# A minibinder against a DjlA N-terminal domain protein

The binder covers a largely hydrophobic helical surface, bordered by acidic residues and a short strand, on a co-chaperone DjlA N-terminal domain-containing protein from Burkholderiales. However plausible, the structures and binding effects described here are computed predictions, not measurements.

Target sequence: MRSYPANSPQAAARIVALTVVADGDIGDAETQWLDRLAVHEQLGLARHELHALLDIFCEDLLSSGQLKWADACPVDERTLAELMGEIQDPALRRKLLRLCVELAEVDARVDEGESIVLVAAVEHWGLHHEMFRPSSRN

Starting binder: PKLVLSDDFVAPSVFRYFVAGAEKMGKRGVRPGNREHARSFMRFLTFLKDEVELKPADERTVTRTLALLQ

This is the structural model for those sequences.
């Protein structure tokens, strides 16, 4: 799997891709959801730049053999950790988590792959303080 | 000290998607391709069980989901 500069729009695009890729492809519905939510603008990309990055990601999944062993998530745990590690800026981490949730909520069905991505983001990005707070019942 | 789930913007959604997805994986059965992801779910569910004050219904769901993944 190729690497991109830390906090780059290219690295961020792959995090979003994890929530919309199925079987090494992005369907027409998912493409429309990305456009409707203006995900490219939120990442600082032109629309065609985001779609080109997503196509490259799908090609990398196919050439790396990830899809041969994939079930719910398109990448294995090691690759997921590497992708998450490319996002280091706290504001970008929170933005990407929000985008992934918004994309997941467009589809009324719960997807195991989306759940894996969301948990990985919280754990790798240290966002536990965003999800939990101290109980007043110490 | 014990934690509680925040009512912040994304925290309830992340919690619900995580638990539902982990439960779905457990019901379907853990396959070799998902083994490490299932361990990640179990780690987070254990954190929830041990460190977070959950509503009774959520506590039962977390306990049930852990059993399904084992």
């Amino acid at each position: 799997m190729r690497s991109y500069p830390a906090n780059s729009p290219q690295a961020a695009a792959r995090i979003v891709a994890l929530t919309v890729v199925a079987d090494g492809d992005i369907g027409d519905a998912e493409t429309q959801w990305l456009d409707r939510l203006a995900v490219h603008e939120q990442l600082g990309l032109a629309r065609h730049e985001l779609h080109a990055l997503l196509d490259i990601f799908c090609e990398d999944l196919l050439s790396s053999g990830q899809l041969k062993w994939a079930d719910a998530c398109p990448v294995d745990e090691r690759t997921l950790a590497e992708l998450m590690g490319e996002i280091q800026d706290p504001a970008l981490r929170r933005k990407l988590l929000r985008l992934c949730v918004e994309l997941a909520e467009v589809d009324a069905r719960v997807d195991e792959g989306e759940s894996i991505v969301l948990v990985a983001a919280v754990e790798h990005w240290g966002l536990h303080h965003e999800m939990f707070r101290p109980s007043s019942r110490n | 000290p014990k934690l509680v789930l925040s009512d912040d913007f994304v925290a309830p959604s992340v919690f619900r998607y995580f638990v539902a997805g982990a439960e779905k994986m457990g019901k379907r059965g853990v396959r070799p391709g998902n083994r490490e992801h299932a361990r990640s779910f179990m780690r987070f569910l254990t954190f929830l069980k041990d460190e977070v004050e959950l509503k009774p219904a959520d506590e039962r769901t977390v306990t049930r989901t852990l059993a399904l993944l084992q």

The binder has 70 residues, and every residue numbered above 70 belongs to the target. Each step is compared with the parent, the best design so far, and its mutations are carried forward only where stated.

## The acidic rim and the binder's second helix

Step 1, His37Arg in the second helix, leaves predicted binding about the same. Arginine keeps the contacts with target Cys73, Val75 and Ile116 and turns a hydrogen bond with Glu77 into a salt bridge. Binder Arg28 meanwhile loses its bridge to Asp71, which may offset that gain.

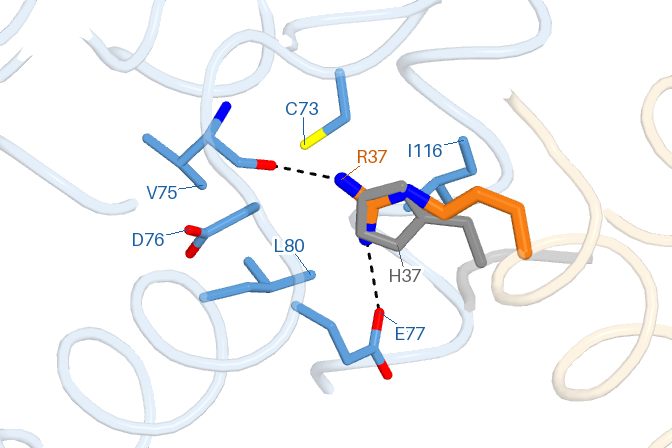
His37Arg, with the old side chain gray, the new one orange, and target residues including Cys73, Glu77 and Ile116 blue. In every panel, a dashed line is a polar contact in that particular model; the text follows the consensus of the predictions, so the two can differ.

Step 2 pairs Arg28Pro in the first helix with Glu53Gly in a loop, and the modelled interface holds steady. Position 28 gives up salt bridges to target Asp71 and Glu112, and position 53 its hydrogen bond to Ser135. These polar links seem dispensable, perhaps because water competes for them.

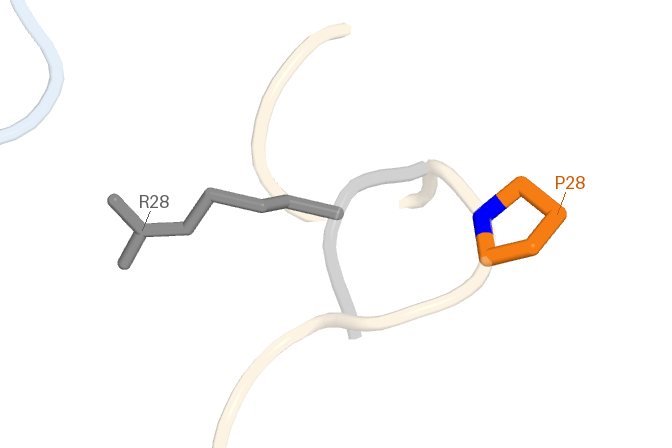
Arg28Pro, with the old binder laid onto the new pose and no target residue near enough to draw.

Phe41Lys and Phe47Trp, both in the second helix, make little difference to predicted binding in step 3. Lysine leaves target Val119 and hydrogen-bonds to Ser115, while tryptophan reaches His128 as well as Phe132. A loss of packing at one site could be masking a gain at the other.

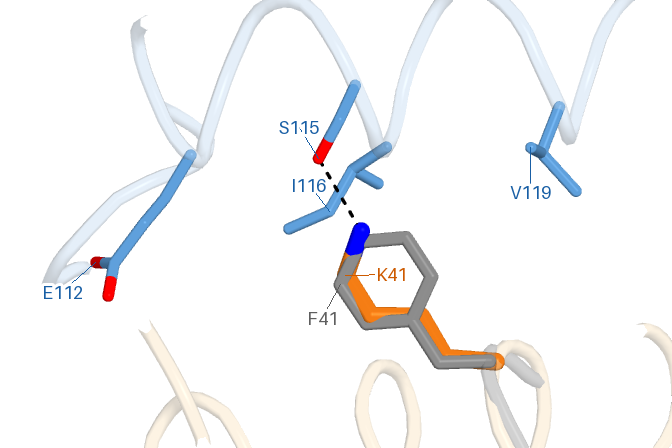
Phe41Lys beside target Glu112, Ser115, Ile116 and Val119.

## The hydrophobic face and its flanking loops

In step 4, Phe9Trp and Glu36Asp together improve the modelled interface. In the loop before the first helix, Phe9 rests on target Arg98, whereas the larger tryptophan spans Arg94, Leu97 and Glu130. Asp36, in the second helix, lies against Glu77 just as glutamate does. The broader ring is the likelier cause, but neither mutation is tested alone. Both enter the parent.

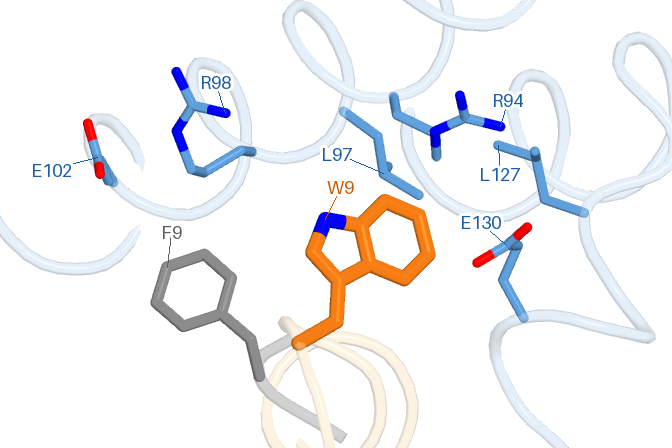
Phe9Trp among target Arg94, Leu97, Arg98 and Glu130.

Step 5 combines the loop mutations Val10Leu and Arg31Gly and is predicted to weaken binding. Valine touches target Leu97, Arg98 and Val101, but leucine retains only Arg98. Glycine removes salt bridges to Asp71 and Glu112 and may loosen its loop. Either change could be responsible.

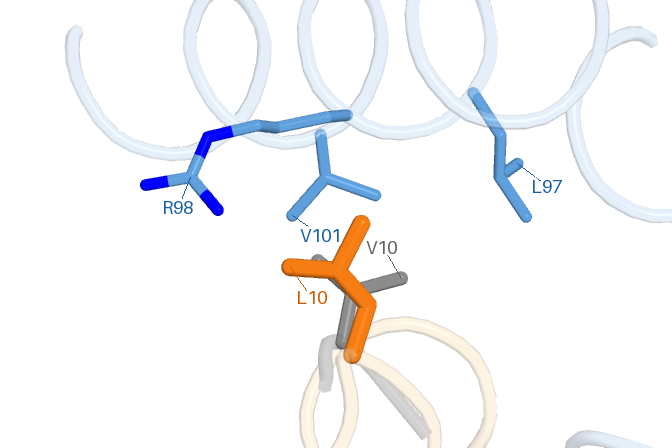
Val10Leu near target Leu97, Arg98 and Val101.

With Phe44Met and Leu48Tyr in step 6, the modelled interface deteriorates. From the second helix, Phe44 covers target Val119, Val122, Glu123, His128, Met131 and Phe132, while methionine reaches only Val122 and His128. Tyrosine keeps the leucine's contact with Phe132. Losing the broad ring at 44 is a reasonable explanation, though the bulkier, more polar Tyr48 may contribute.

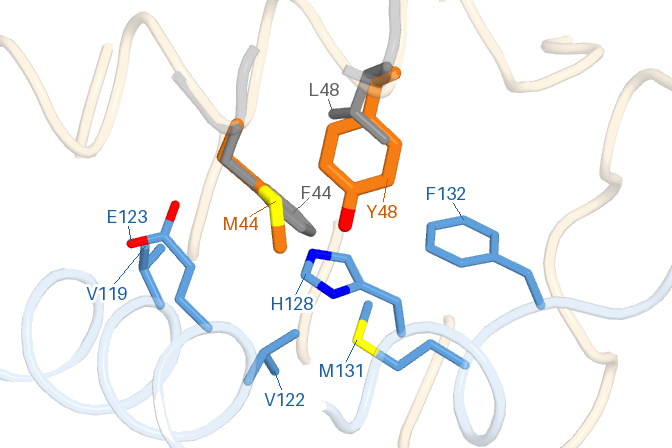
Phe44Met and Leu48Tyr with target Val119, Val122, His128 and Phe132.

Step 7, Phe18Ile in the first helix, is predicted to strengthen binding greatly. Phenylalanine meets only target Val119, whereas isoleucine also meets Leu118. Nearby, binder Val14 gains Val101, and Tyr17 adds hydrogen bonds to Glu114 and the Asp111 backbone. The compact, branched side chain may let the whole helix settle more snugly. This variant becomes the parent.

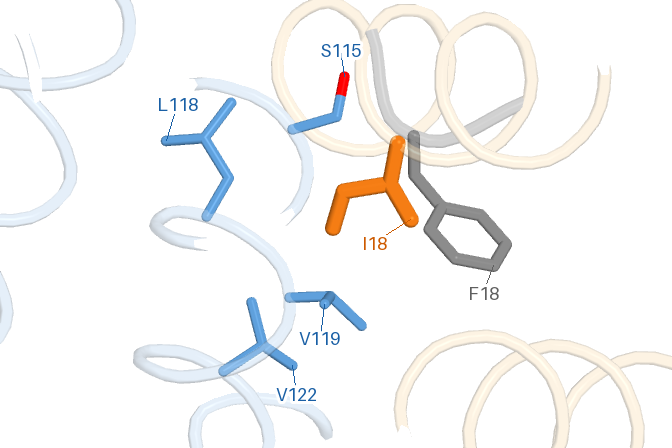
Phe18Ile beside target Ser115, Leu118, Val119 and Val122.

## Along the first helix

Predicted binding is essentially unchanged by Arg28Asn in step 8. A neutral hydrogen bond to target Glu112 replaces salt bridges to Asp71 and Glu112. As the proline variant also suggests, this position does not seem to need a positive charge.

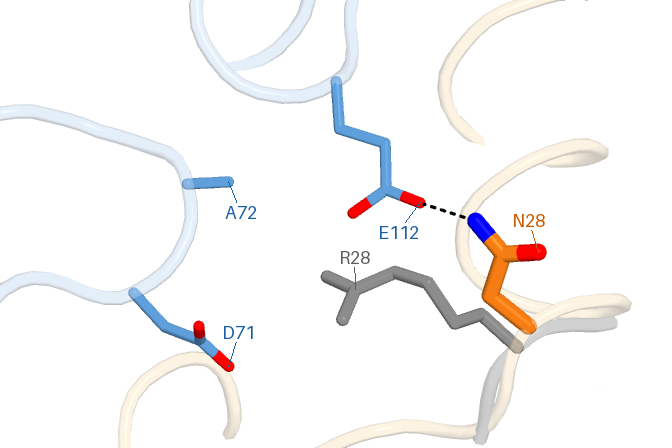
Arg28Asn near target Asp71, Ala72 and Glu112.

Step 9 introduces Val14Ile, and the modelled interface is neither better nor worse. Isoleucine stays on target Leu97 and Met131 but loses Val101, so the extra carbon appears tolerated without being useful. Binder Tyr17 also loses its hydrogen bonds to Asp111 and Glu114, which argues that those bonds alone do not explain step 7.

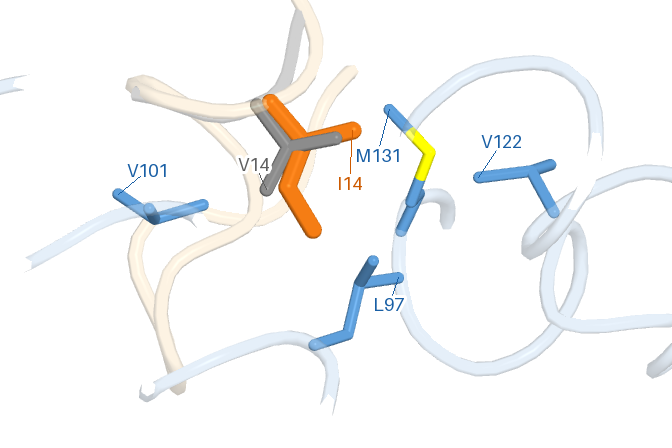
Val14Ile among target Leu97, Val101, Val122 and Met131.

In step 10, Val10Asp, just ahead of the helix, leaves predicted binding level with the parent. Aspartate drops the contact with target Val101 and forms a salt bridge to Arg98. Charge pairing plausibly makes up for the lost hydrophobic packing.

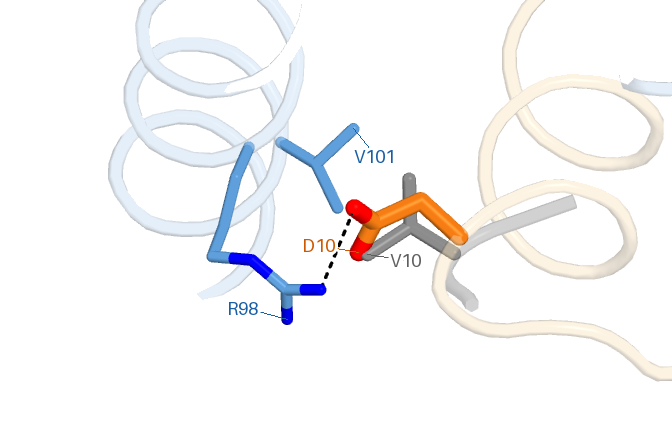
Val10Asp beside target Arg98 and Val101.

## Where the helices meet the target

Step 11 brings Arg28Met and Ser40Arg, with no appreciable change in predicted binding. Ser40, in the second helix, only grazes the target, while arginine bridges to Glu77 and Glu123 and lies along Val119 and Ala120. Methionine at 28 loses the bridges to Asp71 and Glu112. In effect, a positive charge moves between acidic patches.

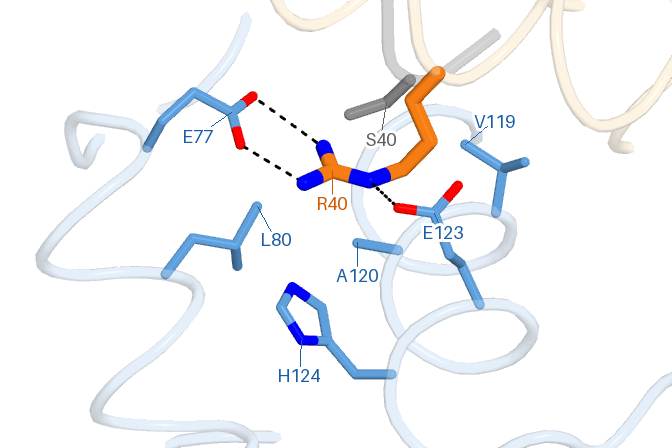
Ser40Arg with target Glu77, Val119, Ala120 and Glu123.

The modelled interface fares about equally well with His37Tyr in step 12. Histidine in this parent touches only target Ile116, and tyrosine adds Cys73 and a hydrogen bond to the Val75 backbone. Binder Val14 and Tyr17 shed contacts elsewhere. Together with step 1, this suggests a permissive site.

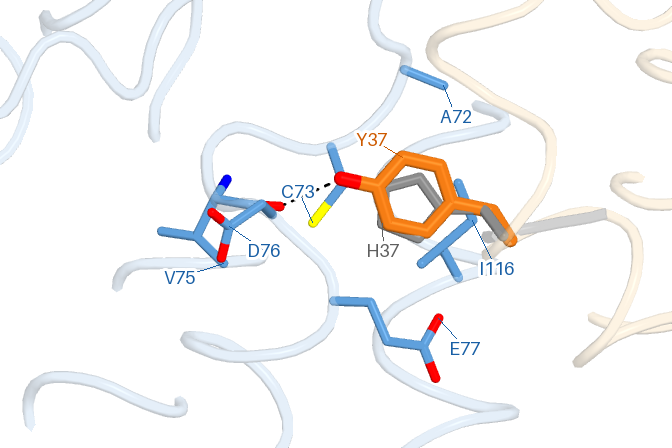
His37Tyr near target Cys73, Val75 and Ile116.

Step 13 joins Ala11Met in the first helix to Val52Leu in a loop, and the modelled interface deteriorates sharply. Alanine touches only target Met131, while methionine extends to Leu97 and Glu130 too. Its binder neighbours lose ground: Val10 parts from Arg98, and Val14 from Val101. Leucine at 52 keeps the contact with Phe132. The long methionine may wedge the helix away, but its effect cannot be separated from the leucine's.

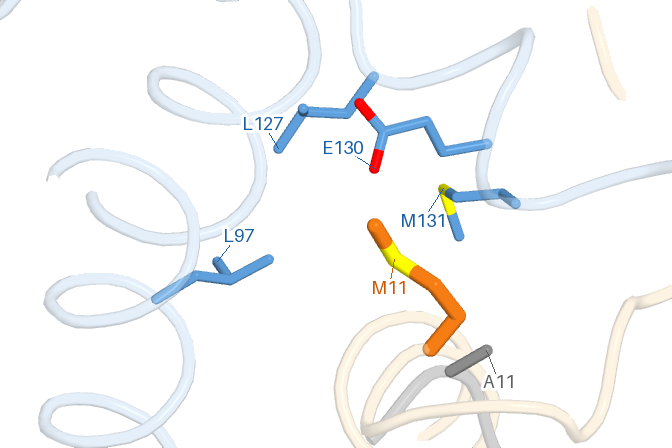
Ala11Met among target Leu97, Leu127, Glu130 and Met131.

## The strand pairing and the helix flanks

Val4Lys and Tyr17Arg, in step 14, leave predicted binding much as it is. Lysine preserves the strand's backbone hydrogen bond with target Arg133, though it puts like charges close together. In the first helix, arginine retains the tyrosine's packing against Ala104, Glu105 and Leu118 and forms a salt bridge with Glu114. Its long stem and polar tip seem able to stand in for the ring and hydroxyl.

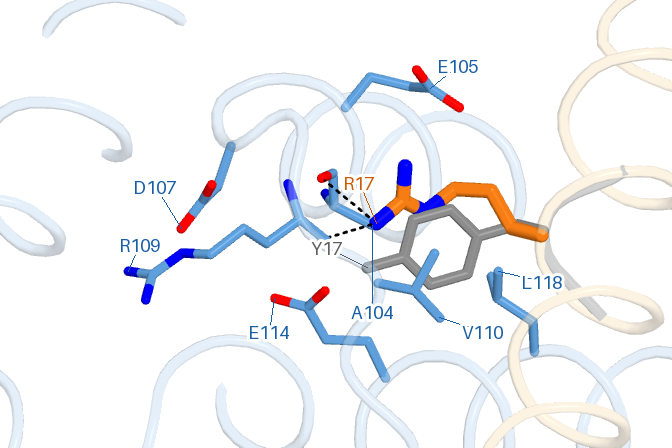
Tyr17Arg with target Ala104, Glu105, Arg109, Glu114 and Leu118.

Step 15, Ser6Thr just after the binder's strand, is predicted to weaken binding. Threonine keeps the backbone pairing with target Met131, adds a hydrogen bond to that backbone, and touches Met131, Phe132 and Arg133. These gains do not explain the result. Possibly a branched side chain strains the loop.

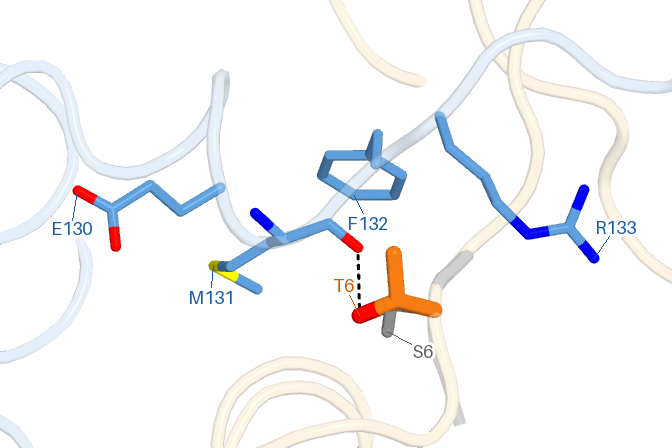
Ser6Thr beside target Glu130, Met131, Phe132 and Arg133.

In step 16, Ala20Ile accompanies Ser40Arg, and the modelled interface stays on a par with the parent. Isoleucine in the first helix touches target Val110, as alanine does. Arg40 again bridges to Glu77 and Glu123, now with a hydrogen bond to His124. Even with binder Arg28 retained there is no net benefit, perhaps because stripping water from charged groups is costly.

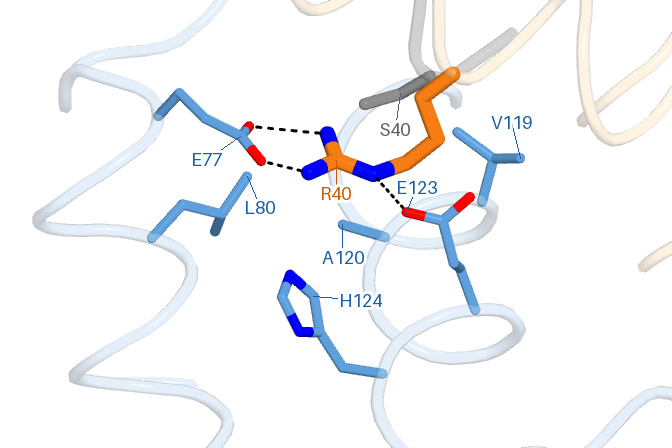
Ser40Arg near target Glu77, Glu123 and His124.

Step 17 tests Val4Ala with Phe41Met, and predicted binding hardly moves. Alanine loses the valine's packing against target Arg133 and Ser135 but keeps the backbone hydrogen bond, so the main chain probably matters most here. Methionine covers Ser115, Ile116 and Val119 like the phenylalanine it replaces.

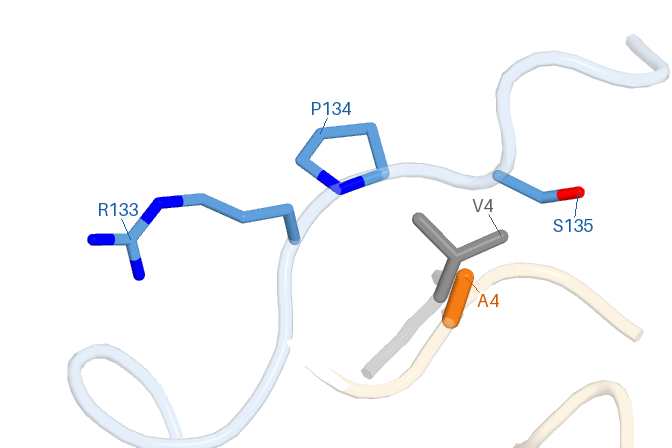
Val4Ala beside target Arg133, Pro134 and Ser135.

## The whole interface

The best design is the variant from step 7, carrying Phe9Trp, Phe18Ile and Glu36Asp. It is predicted to bind far more strongly than the start, and its interface is modelled with confidence.

Final binder: PKLVLSDDWVAPSVFRYIVAGAEKMGKRGVRPGNRDHARSFMRFLTFLKDEVELKPADERTVTRTLALLQ

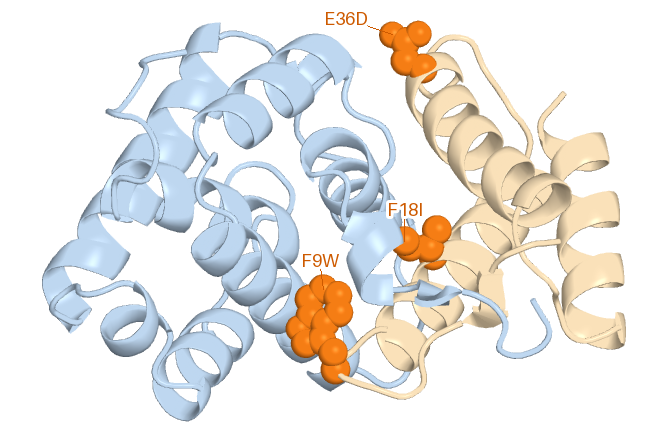
The final complex, with the target pale blue, the binder pale orange, and side chains that differ from the start as orange spheres.

The predictions favor hydrophobic side chains sized to fit the target's helical face. The clearest preference is for isoleucine over phenylalanine at binder position 18, against target Leu118 and Val119. Paired mutations point less firmly to tryptophan at 9, a small residue at 11 and phenylalanine at 44. Valine or isoleucine serves at 14, and tyrosine or arginine supplies both packing and polar contacts at 17. Binder residues 2, 4 and 6 pair with the target backbone, while Leu3, Leu5, Phe47, Leu48 and Val52 gather around target Phe132.

Binder positions 4, 28, 37 and 41 accept varied side chains, and added salt bridges to the acidic rim bring no clear predicted gain. The models advise against threonine at 6, Val10Leu with Arg31Gly, Phe44Met with Leu48Tyr, and above all Ala11Met with Val52Leu.